Side-chain substitutions in a minibinder against a bacterial zinc ribbon domain-containing protein

The target is a zinc ribbon domain-containing protein from bacteria.

Target sequence: MEKCPHCRGRLREERTCPRCKTDLRLVLDIETEAQMMAGQAVTGLASGDAAAAAKYAEKSRKLHNTLFSRVLLEFCAAAHINQAFPLPKESR

Starting binder sequence: HLPLLRLLKYFLKFVREARRAGAEEAIRIVGTFVRNQIRNARRRAKRSAREYYDELLRIVDAVAEDEDFDEEEVARLIERIFEEIEAEEASQ

This is the structural model for those sequences.
């Protein structure tokens, strides 16, 4: 992290931004939790549970909204729909 | 076919972003999930359409291994394959 996410002041490995006093430890903890949620989404897919995967992917995106977290959520949501509503080959 | 088509398009986006993030294990796990969904759809498909599902499986494998695949080009190829699947399902 090269710049404070709050005030955009330059950082030199501080845990607190010297300009705006934002606790950077909290920001890093949120990003770490978001990464853990993304990992749990992938674990849900490995077990075949796309509903659980979508839930964790949404938590990840809400904590840290990045292109990766949005794409992961979109994939997991699509996977959930695909599992929940498989189209039959024939109509009844 | 729409849910599976959307899933494959989001798979392409996911692989691109996961590769940029260095999440190669996630690509492998998600790829396995996608292949399983294709195999499930193939099992339910008309016999004459199954060769197109096999082509989708080959595309998933190629995308997971190719660091520089062209997302738009691959998406167009997938769309054409689903058009062929729809044509085979309608011919009976």
């Amino acid at each position: 992290m090269e710049k404070c996410p709050h005030c955009r002041g330059r950082l030199r490995e501080e845990r607190t931004c010297p300009r705006c006093k934002t606790d950077l430890r909290l920001v890093l903890d949120i990003e770490t939790e978001a990464q853990m949620m993304a990992g749990q989404a992938v674990t849900g897919l490995a077990s075949g549970d796309a509903a659980a995967a979508a839930k964790y992917a949404e938590k990840s995106r809400k904590l840290h909204n990045t292109l990766f977290s949005r794409v992961l959520l979109e994939f997991c949501a699509a996977a959930h729909i695909n599992q929940a509503f498989p189209l039959p080959k024939e109509s009844r | 076919h729409l849910p599976l088509l959307r899933l494959l398009k989001y798979f392409l986006k996911f692989v691109r972003e996961a590769r940029r993030a260095g999440a190669e294990e996630a690509i492998r796990i998600v790829g396995t999930f996608v292949r399983n969904q294709i195999r499930n759809a193939r099992r339910r498909a008309k016999r004459s359409a199954r060769e197109y599902y096999d082509e989708l499986l080959r595309i998933v494998d190629a995308v997971a291994e190719d660091e520089d695949f062209d997302e738009e080009e691959v998406a167009r190829l997938i769309e054409r394959i689903f058009e062929e699947i729809e044509a085979e399902e309608a011919s009976q």

All structures and binding effects here are computed, not measured, and they may be mistaken.

The variant Y10S+E24L outperforms the starting design in silico. In the binder's first helix, Tyr10 lies against the target's Glu74, Phe75 and Ala78, whereas the much smaller Ser10 keeps only Phe75. A turn away, binder Lys13 gains a salt bridge to target Glu74, perhaps because removing the ring gives it room. Position 24, in the second helix, makes no steady target contact as either glutamate or leucine, so any contribution from it is probably indirect. Both substitutions are carried forward, and this variant becomes the reference, the design on which new variants are built and against which they are judged.

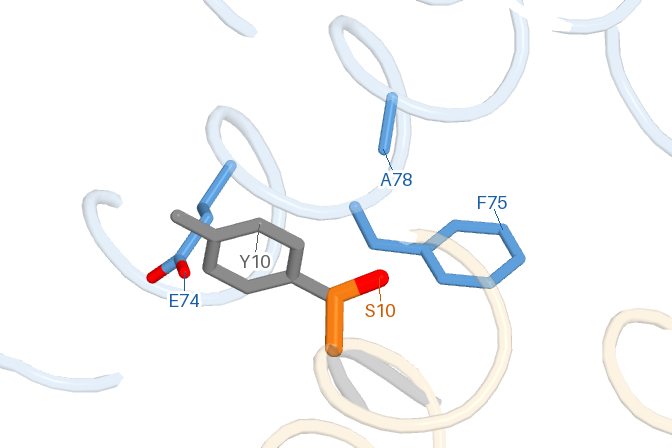
Y10S is shown beside target Glu74, Phe75 and Ala78, with the old side chain in gray, the new one in orange and target residues in blue. Here and below, any dashes link polar atoms that lie close in one sampled model; the text goes by what most predictions agree on, which may be fewer bonds.

P3D+F14M scores below the reference. Near the start of the binder's first helix, Pro3 touches target Asn82, while Asp3 meets Ile81, a nonpolar partner for a charged group. Farther along, Met14 keeps the contacts of Phe14 with target Phe68 and Leu72 and adds Val71 and Phe75. The binder's second helix also gains contacts, although its Phe33 loses target Phe75. Touching more residues does not guarantee a better fit, and a flexible methionine may fill this site less well than a ring.

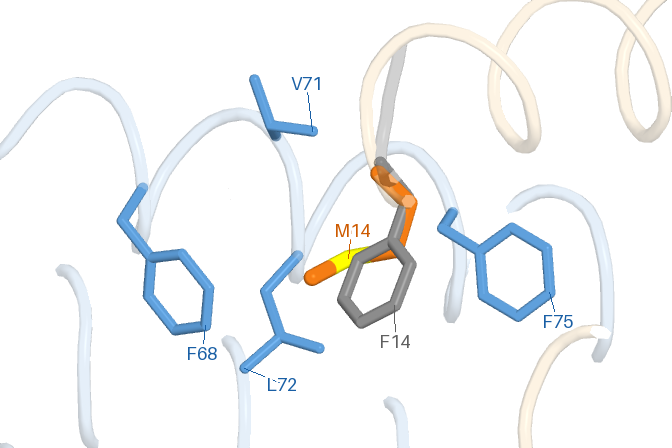
F14M is shown with target Phe68, Val71, Leu72 and Phe75.

E17K+I29L is predicted to destabilize the complex severely. In the reference, Glu17 of the binder's first helix rests against target Leu67, Phe68 and Val71, and Ile29 of the second meets Val42 and Ala46. The variant cannot be placed reliably on the target, so its contacts are unknown. Either the charge reversal at 17 or the altered branching at 29 could be responsible.

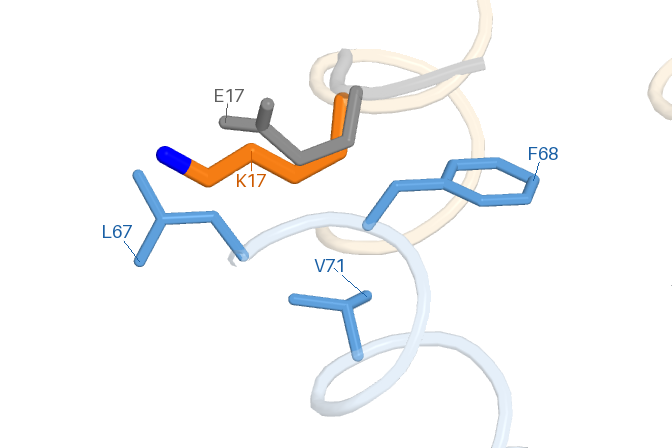
E17K is shown with target Leu67, Phe68 and Val71.

P3M+F33G also underperforms badly in silico, and its binding arrangement is uncertain. Phe33, in the binder's second helix, ordinarily reaches target Leu45, Phe75, Ala79 and Gln83. Glycine removes that whole ring and tends to weaken helices, which offers a likely explanation. The replacement of binder Pro3 beside target Asn82 may add to the damage.

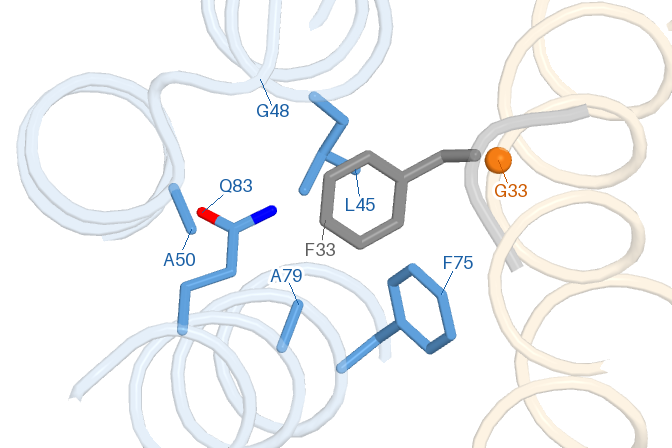
F33G is shown with target Leu45, Gly48, Ala50, Phe75, Ala79 and Gln83.

V34A+E84R scores about level with the reference, which is retained. Shortening Val34 in the binder's second helix removes its contact with target Phe75, while binder Ser10 picks up target Glu74 and binder Phe33 picks up Gly48. Position 84, in the fourth helix, has no lasting target contact with either charge. The valine's contact appears dispensable, perhaps because other binder residues also cover Phe75.

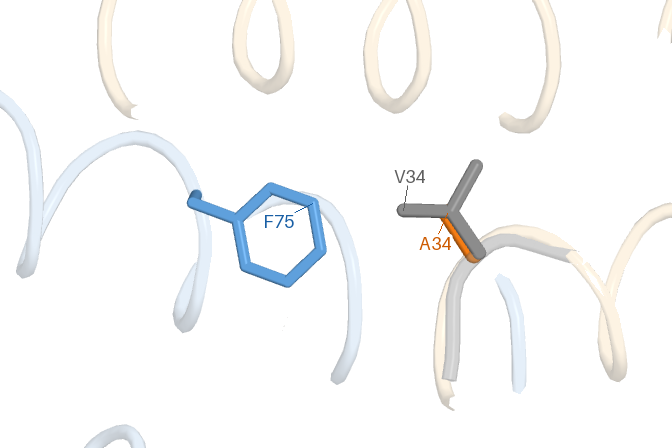
V34A is shown with target Phe75.

L4V+F14N is predicted to diminish binding sharply, and no dependable model of the complex emerges. Binder Leu4 only grazes target Asn82, whereas binder Phe14 lies against the hydrophobic Phe68 and Leu72. Asparagine is the likelier culprit, since it offers that patch a small polar amide that would be costly to shield from water.

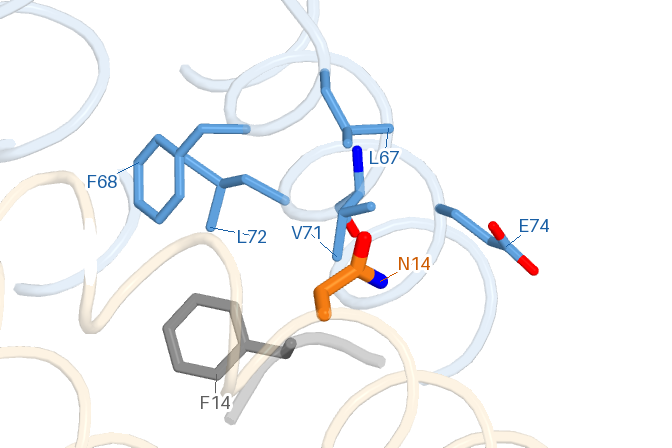
F14N, with the variant laid onto the earlier design's pose, is shown with target Leu67, Phe68, Val71, Leu72 and Glu74.

E17S+A26G scores far below the reference. Binder Ser17 still reaches target Val71 but loses the contacts of glutamate with Leu67 and Phe68. In the binder's second helix, Gly26 lacks the methyl group with which alanine touches target Val42. Both substitutions remove contact surface and favor a helix less, and either effect could matter.

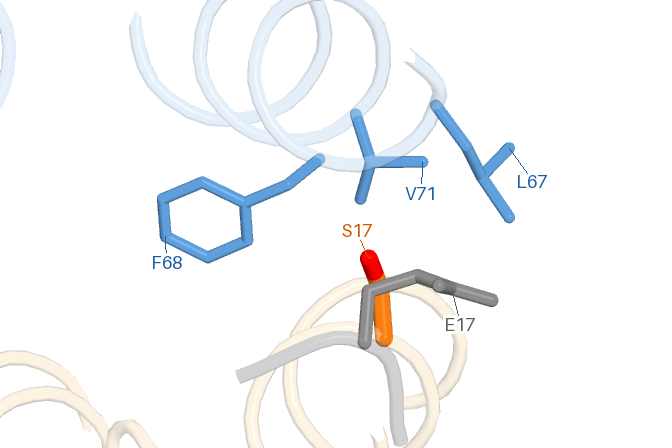
E17S is shown with target Leu67, Phe68 and Val71.

With L7D+E17H, predicted binding is greatly diminished and the binder's position becomes uncertain. Leu7, in its first helix, normally covers target Phe75, Ala78 and Ala79, whose side chains offer nothing to balance the charge of an aspartate. Histidine at binder position 17 also puts a polar ring beside target Leu67, Phe68 and Val71, so the loss cannot be assigned to position 7 alone.

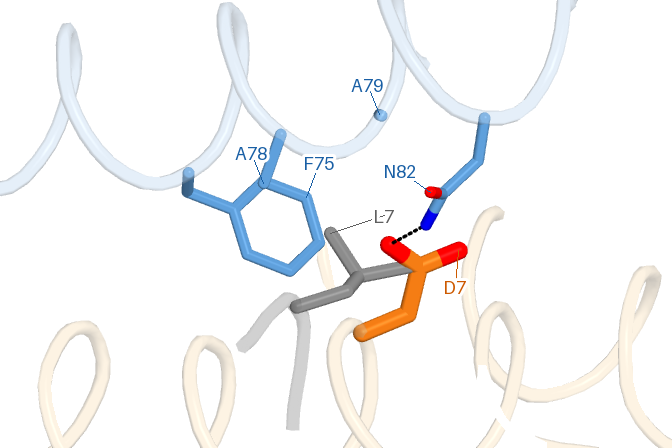
L7D is shown with target Phe75, Ala78, Ala79 and Asn82.

P3M+A18E underperforms the reference by a wide margin in silico, again without a trustworthy placement. Ala18, in the binder's first helix, just brushes target Phe68, and glutamate would bring bulk and charge near that ring. The variant also repeats the exchange of binder Pro3, next to target Asn82, for a flexible methionine. Proline often suits the first turn of a helix, so its loss may matter too.

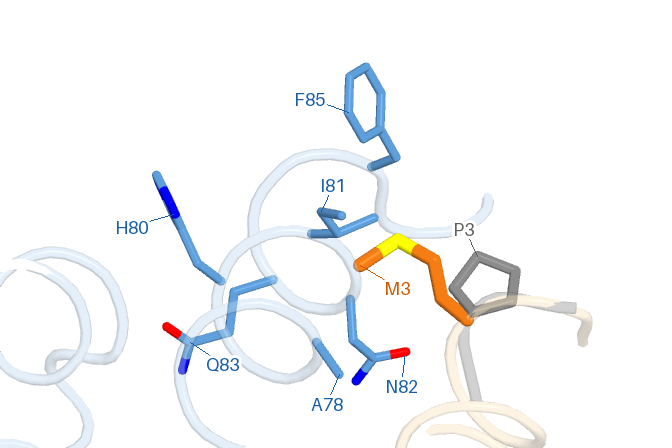
P3M, with the variant laid onto the earlier design's pose, is shown with target Ala78, His80, Ile81, Asn82, Gln83 and Phe85.

P3Y+E17Y is predicted to destabilize the complex strongly. It puts large rings toward both ends of the binder's first helix, where Pro3 meets target Asn82 and Glu17 meets Leu67, Phe68 and Val71. Crowding is plausible, but the modelled complex is too uncertain to show it.

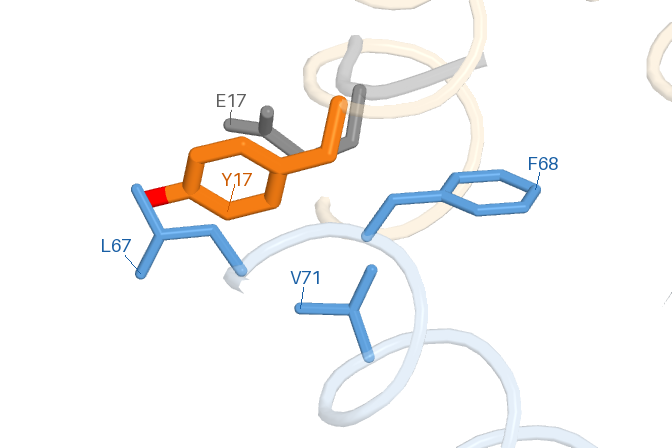
E17Y is shown with target Leu67, Phe68 and Val71.

E17Y+I29D scores well beneath the reference, another large loss. Binder Tyr17 keeps target Leu67 and Val71 but loses Phe68, which binder Ala18 and Ala23 now contact, and binder Lys13 reaches Val71. In the second helix, Asp29 keeps target Val42 but loses Ala46, and binder Ala26 loses Val42. A carboxylate probably suits this nonpolar patch poorly, although the tyrosine may share the blame.

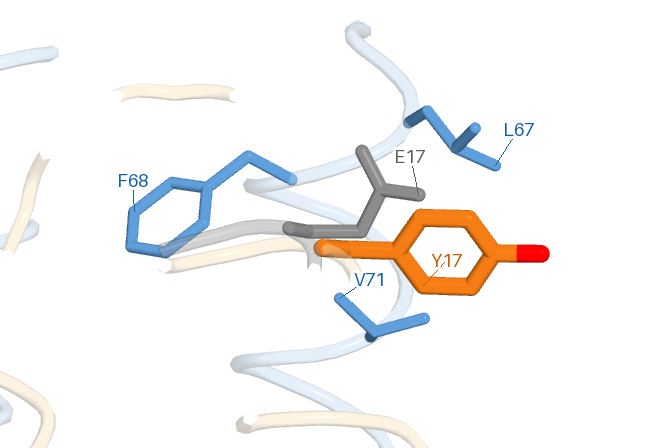
E17Y, here from E17Y+I29D, is shown with target Leu67, Phe68 and Val71.

For L7H+A26L, the prediction is a steep drop in binding. Binder His7 touches target Phe75, Ala78 and Ala79 just as leucine does, but brings polar atoms to them. Binder Leu26 keeps target Val42 and extends to Phe68. Elsewhere, binder Ser10 and Phe33 gain contacts, while binder Gln37 loses its hydrogen bond to target Asn82. The largely preserved contacts suggest that polarity at 7 or bulk at 26 is the problem.

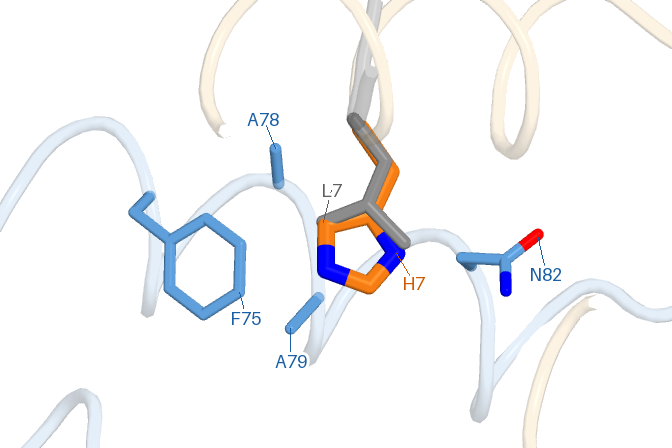
L7H is shown with target Phe75, Ala78, Ala79 and Asn82.

A18E+A26L likewise scores far below the reference, and the binder finds no well-defined position. Both substitutions enlarge binder alanines, Ala18 at the edge of target Phe68 and Ala26 against Val42. Each has already appeared in another poor variant, which suggests limited room here, although neither is tested alone.

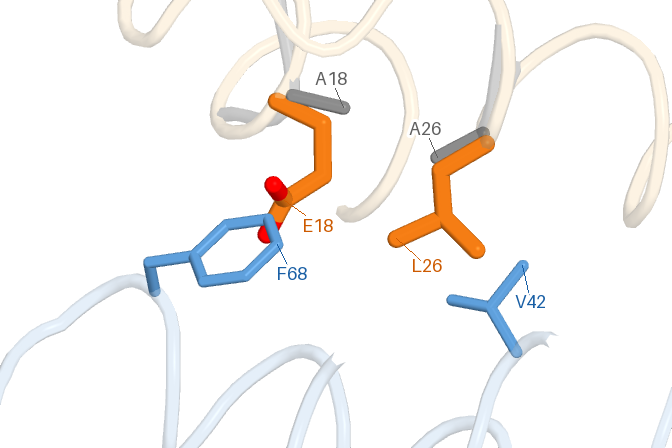
A26L and A18E, with the variant laid onto the earlier design's pose, are shown with target Val42 and Phe68.

F11L+E17Q leaves predicted binding essentially unchanged and is not carried forward. In the binder's first helix, Leu11 maintains the contact of phenylalanine with target Phe75, so a ring seems unnecessary there. Binder Gln17 keeps target Leu67 and Val71, though not Phe68. Glutamine is nearly the same shape as glutamate, suggesting that shape matters more than negative charge at 17.

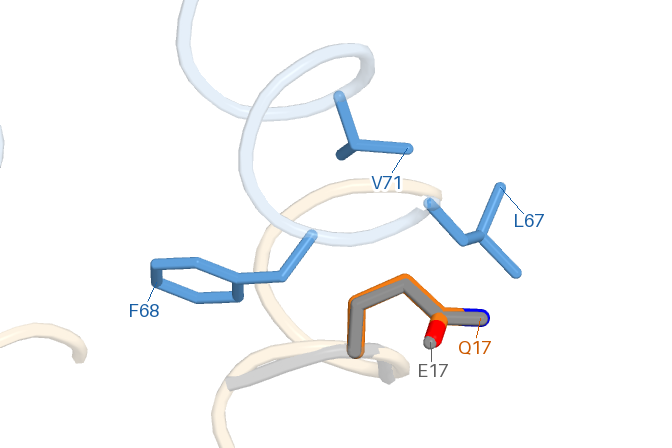
E17Q is shown with target Leu67, Phe68 and Val71.

L4I+Q37H substantially underperforms in silico. Binder Ile4, like leucine, only skims target Asn82. In the binder's second helix, His37 touches Asn82 but lacks the hydrogen bond made by glutamine. Binder Pro3 gains a backbone hydrogen bond to the same residue, and binder Ser10 gains target Glu74. With one hydrogen bond traded for another, the contacts do not readily explain so large a loss.

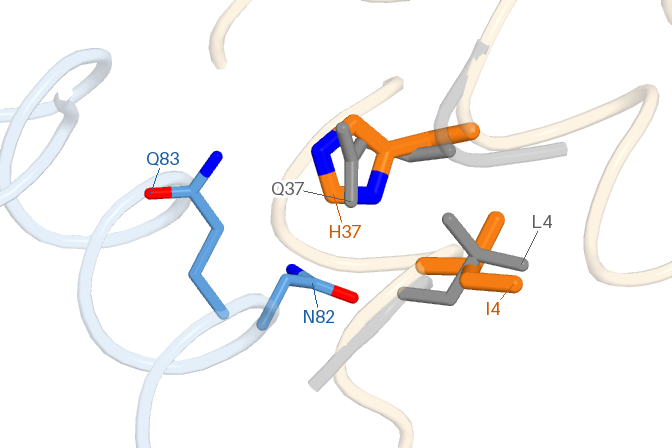
Q37H and L4I are shown with target Asn82 and Gln83.

L7M+F33Y is predicted to boost binding. Binder Met7 keeps leucine's contacts with target Phe75, Ala78 and Ala79 and extends to Asn82. Binder Tyr33 keeps Leu45, Phe75 and Ala79, adds Gly48, and forms a hydrogen bond with Gln83, which phenylalanine merely touches. Binder Leu4 settles against target Asn82 and Ser10 against Glu74, while binder Gln37 gives up its hydrogen bond to Asn82. Both substitutions seem to preserve hydrophobic coverage while reaching polar neighbors, though their separate contributions are unknown. The pair is carried forward as the new reference.

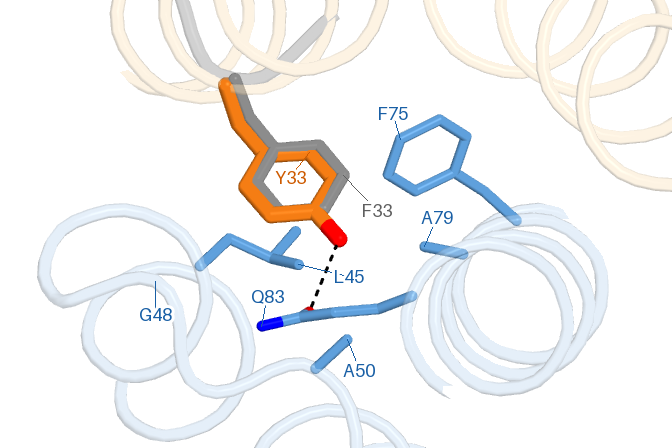
F33Y is shown with target Leu45, Gly48, Ala50, Phe75, Ala79 and Gln83.

F11Y+V34T performs much like this reference in silico and is set aside. Binder Tyr11 still lies against target Phe75, while binder Thr34 makes only a glancing contact with that ring. As with the earlier leucine at 11 and alanine at 34, these positions appear to tolerate modest changes.

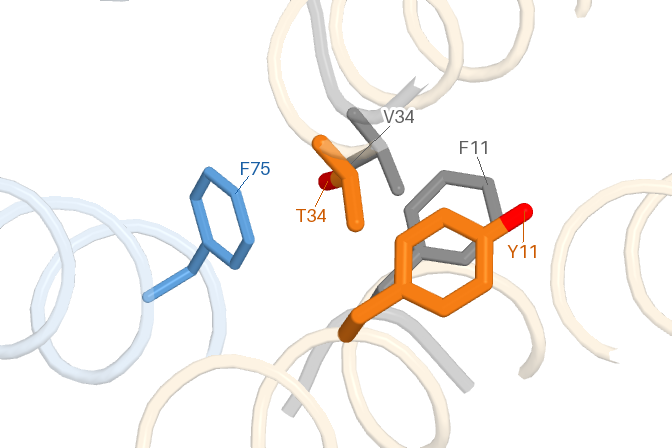
F11Y and V34T are shown with target Phe75.

F14I+V34A is predicted to destabilize the complex. Binder Ile14 keeps target Phe68 and Leu72 and adds Val71 and Phe75, as methionine did, while binder Ala34 loses Phe75. Binder Ile29 gains target Leu45, and binder Met7 loses Asn82. Because V34A appeared earlier in a neutral variant, the loss of the ring at 14 is the more probable cause.

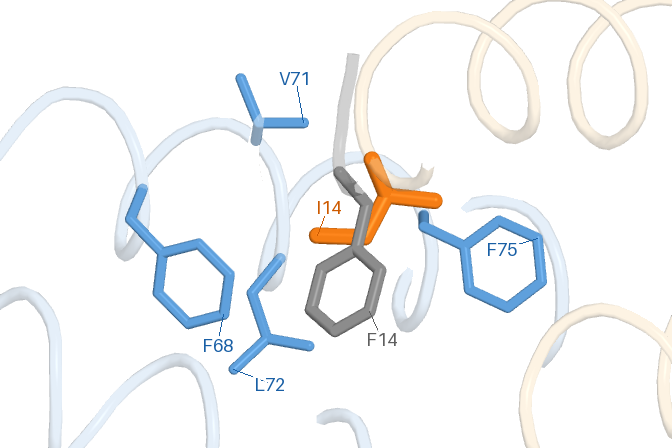
F14I is shown with target Phe68, Val71, Leu72 and Phe75.

P3V+A18V scores far below the reference. Binder Val3 touches target Ile81 and Asn82, as Pro3 does in this reference, and binder Val18 sits more fully against Phe68 than alanine. However, binder Phe14 loses Phe68, and binder Leu4 loses both its packing and its backbone hydrogen bond with target Asn82. The valines may displace more useful interactions at both ends of the helix.

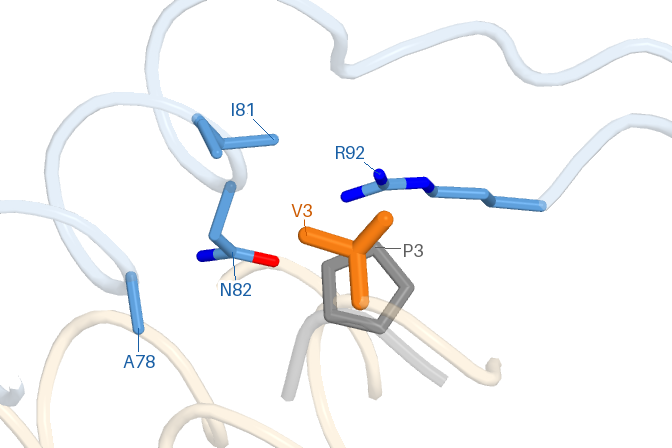
P3V is shown with target Ala78, Ile81, Asn82 and Arg92.

The best design overall is Y10S+E24L+L7M+F33Y. It scores far above the starting design, and its interface is predicted with confidence.

Final binder sequence: HLPLLRMLKSFLKFVREARRAGALEAIRIVGTYVRNQIRNARRRAKRSAREYYDELLRIVDAVAEDEDFDEEEVARLIERIFEEIEAEEASQ

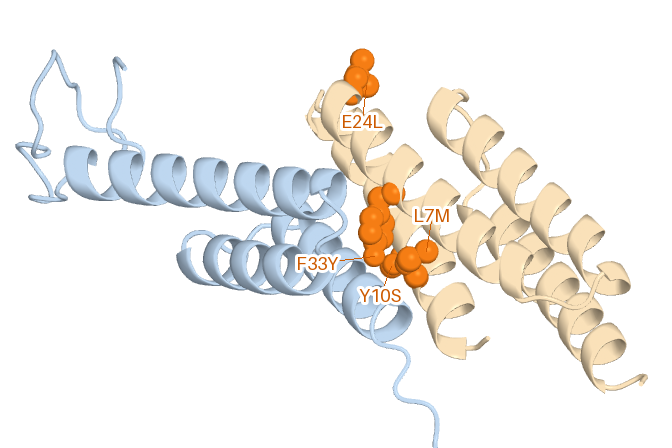
The whole final complex is shown with the target in pale blue, the binder in pale orange and side chains that differ from the start as orange spheres.

For this target, the predictions favor a hydrophobic face built around its Phe75, with polar partners at the edges. Binder position 7 suits a nonpolar chain such as methionine over target Phe75, Ala78 and Ala79. Position 33 suits tyrosine, which covers target Leu45, Phe75 and Ala79 and hydrogen bonds to Gln83. Position 14 favors phenylalanine against target Phe68 and Leu72, and position 29 isoleucine against Val42 and Ala46. Binder residues 11, 30 and 34 complete the cover of Phe75, with some latitude at 11 and 34.

At the edges, the predictions favor binder Ser10 alongside the salt bridge from Lys13 to target Glu74, glutamate or glutamine at 17 against target Leu67 and Val71, and binder Pro3 and Leu4 beside target Asn82. They disfavor charged or polar groups at binder positions 7, 14 and 29, glycine at 26 or 33, anything larger than alanine at 18 or 26, and replacement of Pro3. Because every variant pairs two substitutions, these preferences for single positions remain inferences.